# Fitting a helical minibinder to CarQ

Greasy and charged side chains sit close together on this helical face of the RNA polymerase sigma factor CarQ, from Calycomorphotria hydatis. A binder has to cover the former without stripping water from the latter and leaving them unpaired. All structures and binding effects here were predicted from modelled interfaces, not measured.

Target sequence: METLNDGGRQRQQEFLVLFDESKEELRSYVGALVLNVVDADDVFQELCLTLWKKFGDFEQGTSFVAWARVIAFNAARVYWRKKASKSVAEQIPKALQALNRAYQGQSEFLELRRRLLDECIANLSKQERGFVTKIYQSGESVAQLARKAGTSEGTLYSRLSRIRQRLKKCIGRRTDG

Starting binder: MEEERLKREFSRVLREAARRVVELKNSGSPGADEQILALMKKYAVILDELHEEIERAREERRQ

Predicted complex (target, then binder):
Amino acid sequence: METLNDGGRQRQQEFLVLFDESKEELRSYVGALVLNVVDADDVFQELCLTLWKKFGDFEQGTSFVAWARVIAFNAARVYWRKKASKSVAEQIPKALQALNRAYQGQSEFLELRRRLLDECIANLSKQERGFVTKIYQSGESVAQLARKAGTSEGTLYSRLSRIRQRLKKCIGRRTDG
Amino acid sequence: MEEERLKREFSRVLREAARRVVELKNSGSPGADEQILALMKKYAVILDELHEEIERAREERRQ
């Protein structure tokens, strides 16, 4: 970042206003693209950093949300490339475009997808649901949760991996058709 | 680890700064513009410093 004067401060103020207006929609969009709750938080944090850095590229008079969604889509694509096996990596662009189209196409469809995720979370055991809620809503780290529970981080990561698989399967089943 | 902590802190500070600026803009209070400028001086410095720390951490990982 260059040294800022009053003009630079006004640009940053403009960003903060636009960001505050859009942050919940952007969080929801990232969640639709990145189904794992913990990973979605990380991708959203990366998005925030990138938006701050790149706001100088934003063209006044155009939609901030549309501009920010392009950046969020790319962040999600990078995330999936790192996470996917070699055999799945070639399918990531198609899968991500399908999620993007579903999100952009219908407000009613987006709300249904959020309801399906909530239903899938409710199908988890009470213990698993509590664990997901603590990570997603409270922002506690796995290290903090392991200390509180008197267990290892490795144990909690294994539980999180199993939960991710259950949610992925549940959402896939309910969105077929 | 340090990068993940810094990103989380950046996001937290950004959201707090955005919330406070919008609250002041909506308040209609006399002197809101001066208060917003003071917030921007404080938060923009913190956010820029966090951004630089994150980029430094990333550069070290690439090396």

The 63-residue binder engaged CarQ through two helices. Each mutant was compared with the baseline, the best design at that point.

## A to M at position 18, M to D at position 40

With this pair in place, the baseline was predicted to be much the better binder. The binder's A18 had packed against target L16 and D20, and its M40 against Q12, Q13 and L16. The mutant had no reliable pose. Crowding by methionine or burial of aspartate could each have been responsible.

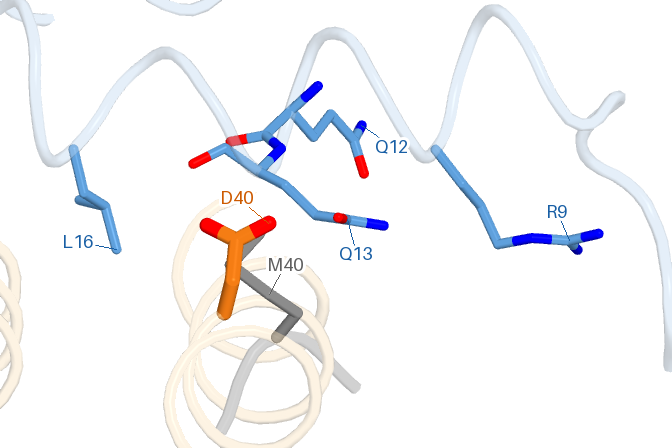
M to D at position 40 near target Q12, Q13 and L16, with the old side chain gray, the new one orange and target residues blue. Only one of the repeated predictions is pictured each time, with dashes for its possible hydrogen bonds; the text counts only contacts that most of the models share.

## F to Y at position 10, I to Q at position 36

The model suggested that these mutations left affinity far lower. On the binder, F10 had rested on target L49 and W52, and I36 on Q13. Both replacements added polarity to packing positions, but without a dependable pose neither could be singled out.

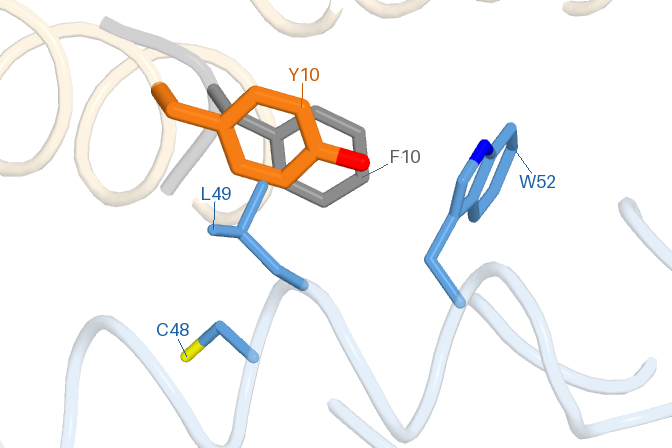
F to Y at position 10 beside target C48, L49 and W52.

## L to D at position 14, V to E at position 45

This doubly acidic mutant was predicted to bind much more loosely and could not be placed convincingly. Binder L14 had nestled among target F15, F19, C48 and W52, whereas V45 had no consistent partner. Burying a carboxylate in that hydrophobic cluster was the likelier problem, though it was not tested alone.

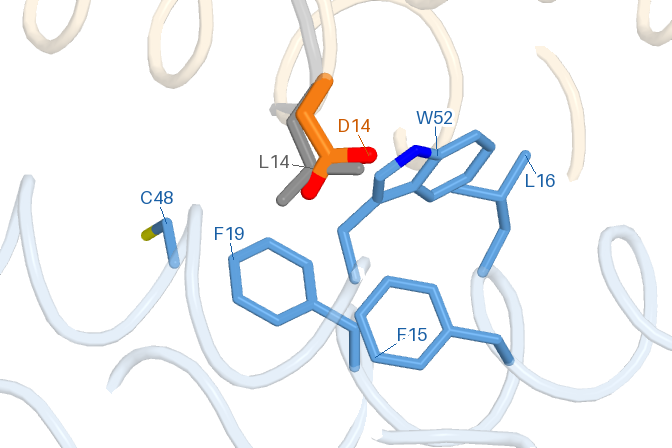
L to D at position 14, laid onto the earlier pose, among target F15, F19, C48 and W52.

## F to I at position 10

Against the isoleucine mutant, the baseline was predicted to win by a wide margin. The phenylalanine had lain against target L49 and W52, and no credible pose survived its replacement. Isoleucine is also hydrophobic, so the ring's flat shape and reach probably mattered.

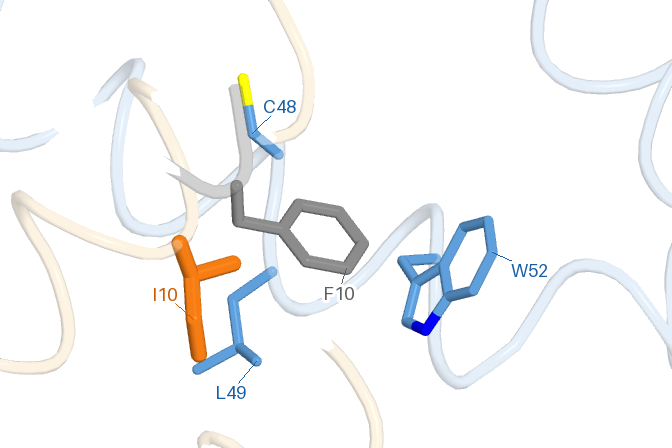
F to I at position 10 beside target C48, L49 and W52.

## A to L at position 18, R to Y at position 58

Modelled affinity fell sharply with leucine and tyrosine, and the pose became uncertain. The pair enlarged the binder's alanine facing target L16 and D20 and removed the charge that had bridged binder R58 to target E46. Either could have hurt.

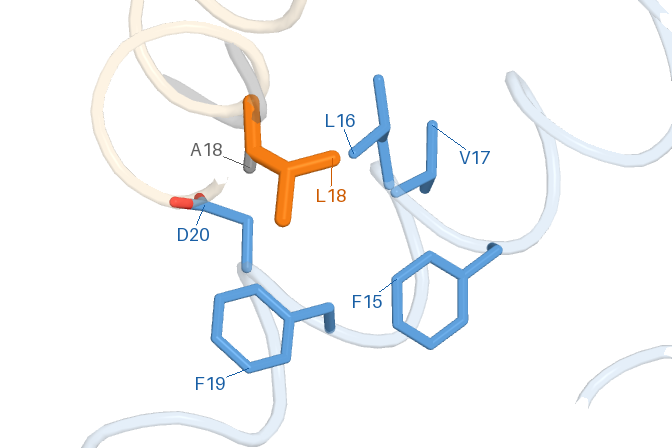
A to L at position 18, laid onto the earlier pose, near target L16, F19 and D20.

## A to M at position 18, R to Y at position 58

Pairing methionine with that tyrosine also gave a much looser predicted binder, with no trustworthy pose. Methionine is more flexible than leucine, but it still put bulk against target L16 and D20, and the salt bridge to E46 was again forfeited. The effects remained entangled.

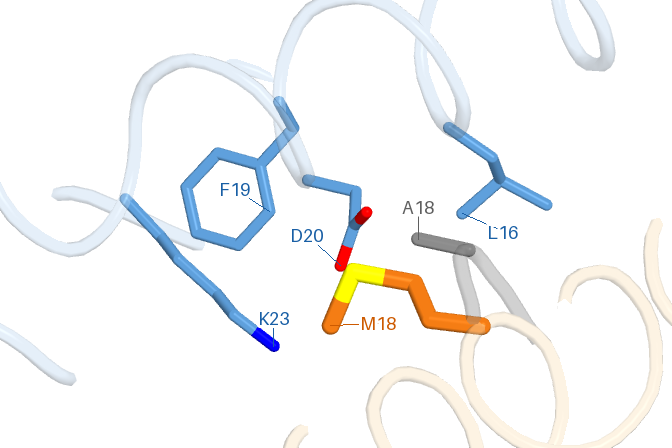
A to M at position 18 near target L16, F19, D20 and K23.

## K to R at position 7, S to E at position 11

With arginine and glutamate, the mutant was predicted to outperform the baseline by far, and both were carried forward. Binder K7 had bridged to target D42 and E46, and arginine kept the D42 bridge. Binder S11 had packed only on Q45, whereas glutamate also reached F44 and C48 and paired with target R27.

Elsewhere, binder R15 gained target K23, and binder A44 picked up target W52 as L14 lost it. The longer reach at position 11 plausibly helped, but the two mutations shared the credit.

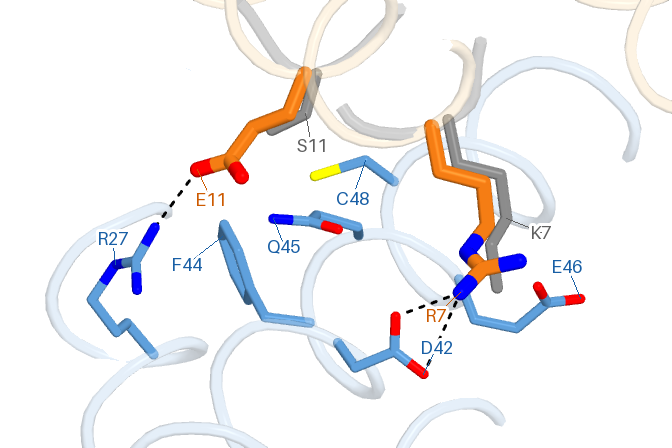
S to E at position 11 and K to R at position 7, with target R27, D42, F44, Q45, E46 and C48.

## R to I at position 7, V to Y at position 22

The model put this mutant's affinity far below that of the new baseline and found no convincing pose. Isoleucine could not replace arginine's salt bridge to target D42, and tyrosine may have crowded target V17 and D20, where valine had fitted.

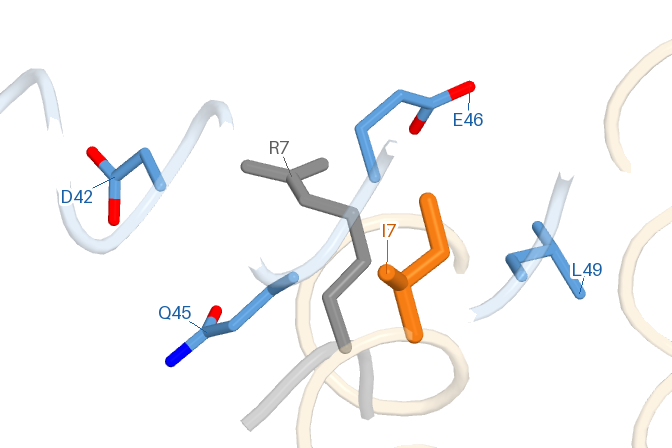
R to I at position 7 near target D42, Q45 and E46.

## A to L at position 18

Leucine alone gave a far looser predicted binder, again without a reliable pose. Every enlargement of the binder's A18 had now fared badly, and this one had no second mutation to blame. The helix probably lay too close to target L16 and D20 for a bulky side chain.

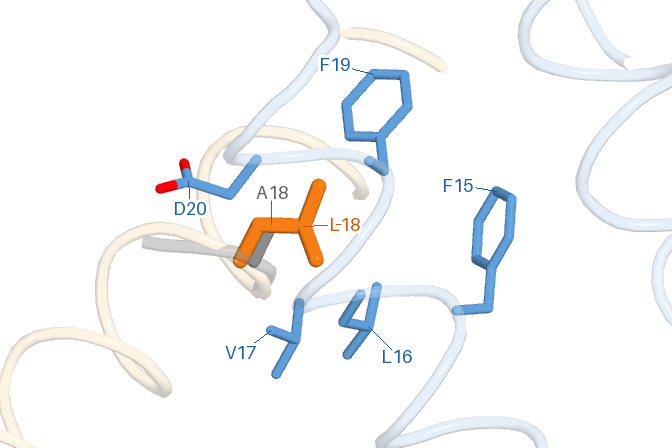
A to L at position 18, laid onto the earlier pose, near target L16, V17 and D20.

## A to G at position 44

With glycine here, the baseline remained the better predicted binder. Alanine had packed on target W52, while glycine only grazed W52 and Q12. Binder L14 regained W52, but E11 lost target C48 and A18 lost D20. Removing the methyl group probably cost both packing and helix stability.

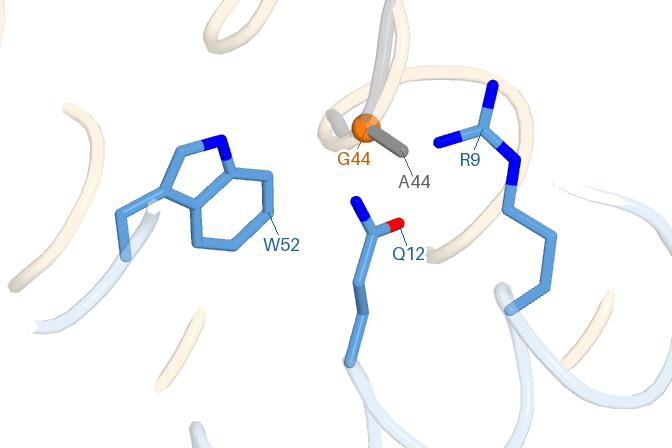
A to G at position 44, with the old binder laid onto the new pose, near target Q12 and W52.

## I to M at position 36

The model suggested that methionine left affinity about where it was, so isoleucine stayed. Both packed on target Q13, which apparently accepted either shape. Binder V21 gained target L16, while binder R15 lost F19.

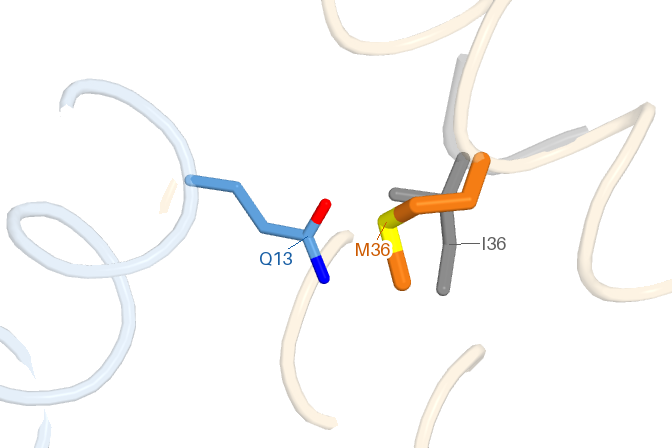
I to M at position 36 beside target Q13.

## H to A at position 51

The alanine mutant was predicted to bind more tightly and became the baseline. Histidine had packed on target L49, which alanine merely brushed, but a salt bridge appeared between binder E55 and target K53. Removing the ring may have made room for that pairing.

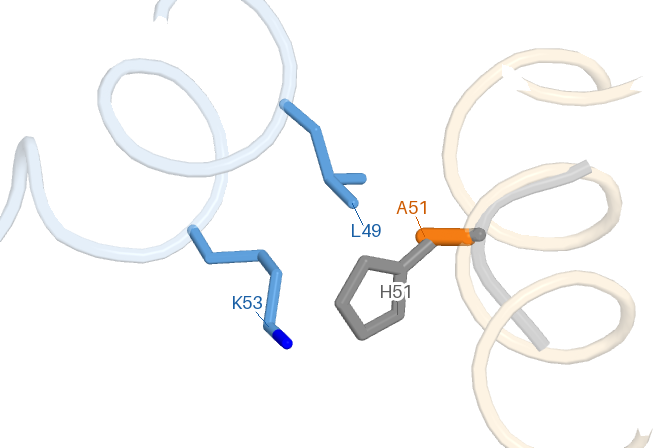
H to A at position 51 near target L49 and K53.

## L to F at position 14, L to I at position 47

With these hydrophobic swaps, the baseline was predicted to be far superior, and the mutant had no settled pose. Binder L14 had fitted against target F15, F19 and C48, and L47 against W52. A larger ring or a shifted branch could each have spoiled the fit.

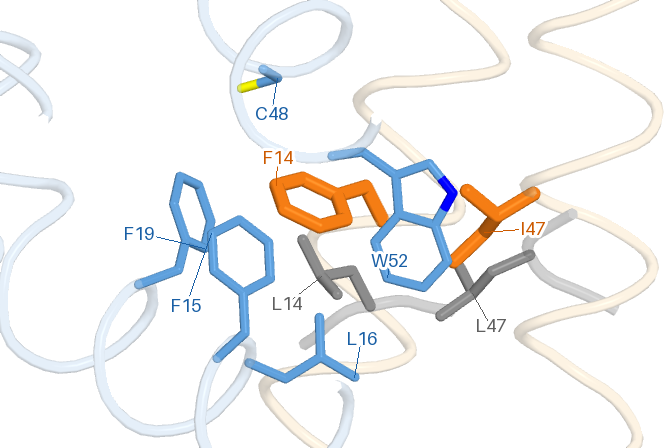
L to F at position 14 and L to I at position 47, with target F15, F19, C48 and W52.

## D to N at position 48, A to H at position 51

Asparagine with the restored histidine left modelled affinity far lower. Asparagine kept aspartate's hydrogen bond to target W52, and histidine, like alanine, only skimmed L49, now along with K53. However, salt bridges from binder E55 to target K53 and binder R7 to target E46 disappeared, which may explain the drop.

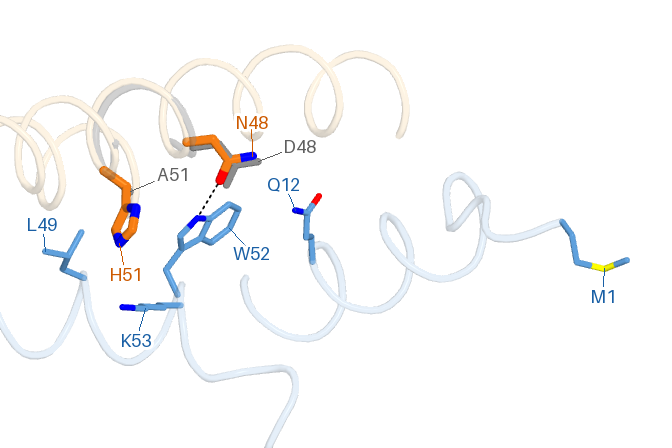
D to N at position 48 and A to H at position 51, with target L49, W52 and K53.

## D to N at position 48

Asparagine alone was predicted to bind on par with the baseline and was not kept. The hydrogen bond to target W52 persisted, and binder E11 lost its bridge to target R27 without evident cost. This implicated histidine in the previous mutant, although that loss exceeded the gain from removing it, so the combination may have mattered.

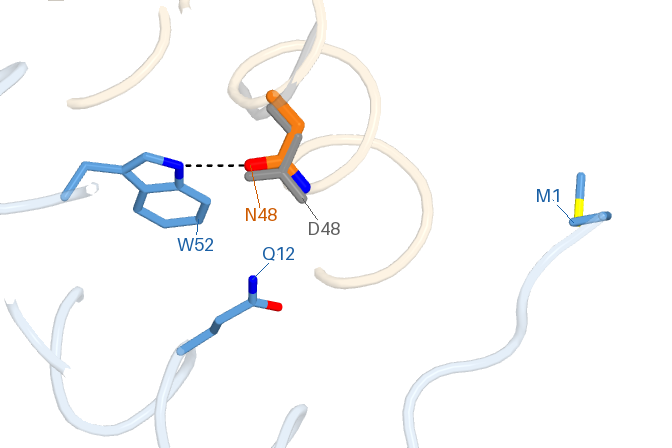
D to N at position 48 near target Q12 and W52.

## K to Q at position 25, V to P at position 45

With glutamine and proline, the mutant was predicted to outperform the baseline, and both were kept. Lysine had packed on target V17, whereas glutamine only lightly touched V17 and Q13. Proline packed on target R9, where valine had had no steady contact.

Binder E11 lost its bridge to target R27, and binder R15 came near the like-charged target K23. These contacts did not clearly explain the gain, especially as proline usually strains a helix, and neither mutation was tested alone.

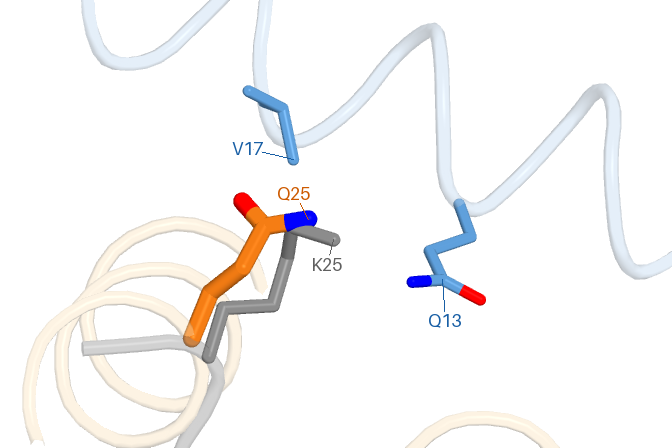
K to Q at position 25 near target Q13 and V17.

## What CarQ wants from a binder

That last mutant was the best overall, with a confidently modelled interface and far stronger predicted binding than the start. It carried R7, E11, Q25, P45 and A51.

Final binder: MEEERLRREFERVLREAARRVVELQNSGSPGADEQILALMKKYAPILDELAEEIERAREERRQ

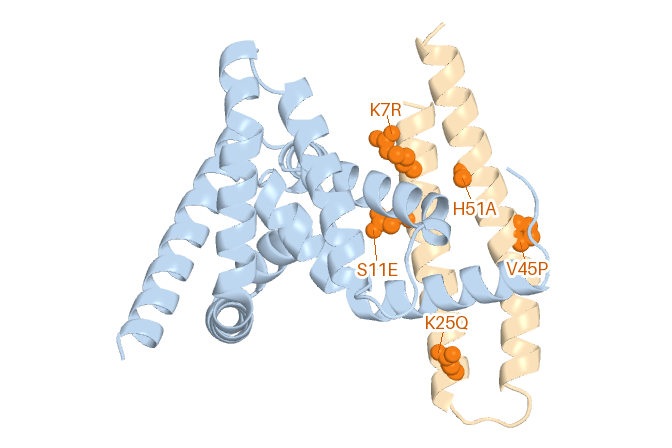
The final complex, with the target pale blue, the binder pale orange and side chains that differ from the start as orange spheres.

The predictions favored a closely fitted hydrophobic center: binder F10 against target C48, L49 and W52, L14 against F15, F19 and C48, and a small A18 against L16 and D20. Alanine beat glycine at binder position 44 and histidine at 51. Binder V22, M40 and L47 supplied further packing, but were only changed in pairs.

Around that center, the favored design set binder R7 and R58 against the target's acidic D42 and E46 patch, E55 against target K53, and E11 along target F44 and Q45. Binder position 48 could hydrogen bond to W52 with either aspartate or asparagine, and position 36 accepted isoleucine or methionine.

The clearest predicted liabilities were bulk at binder position 18 and losing the ring at 10. Paired mutations also argued, less directly, against burying acids at 14 or 40 and against removing the positive charges at 7 and 58.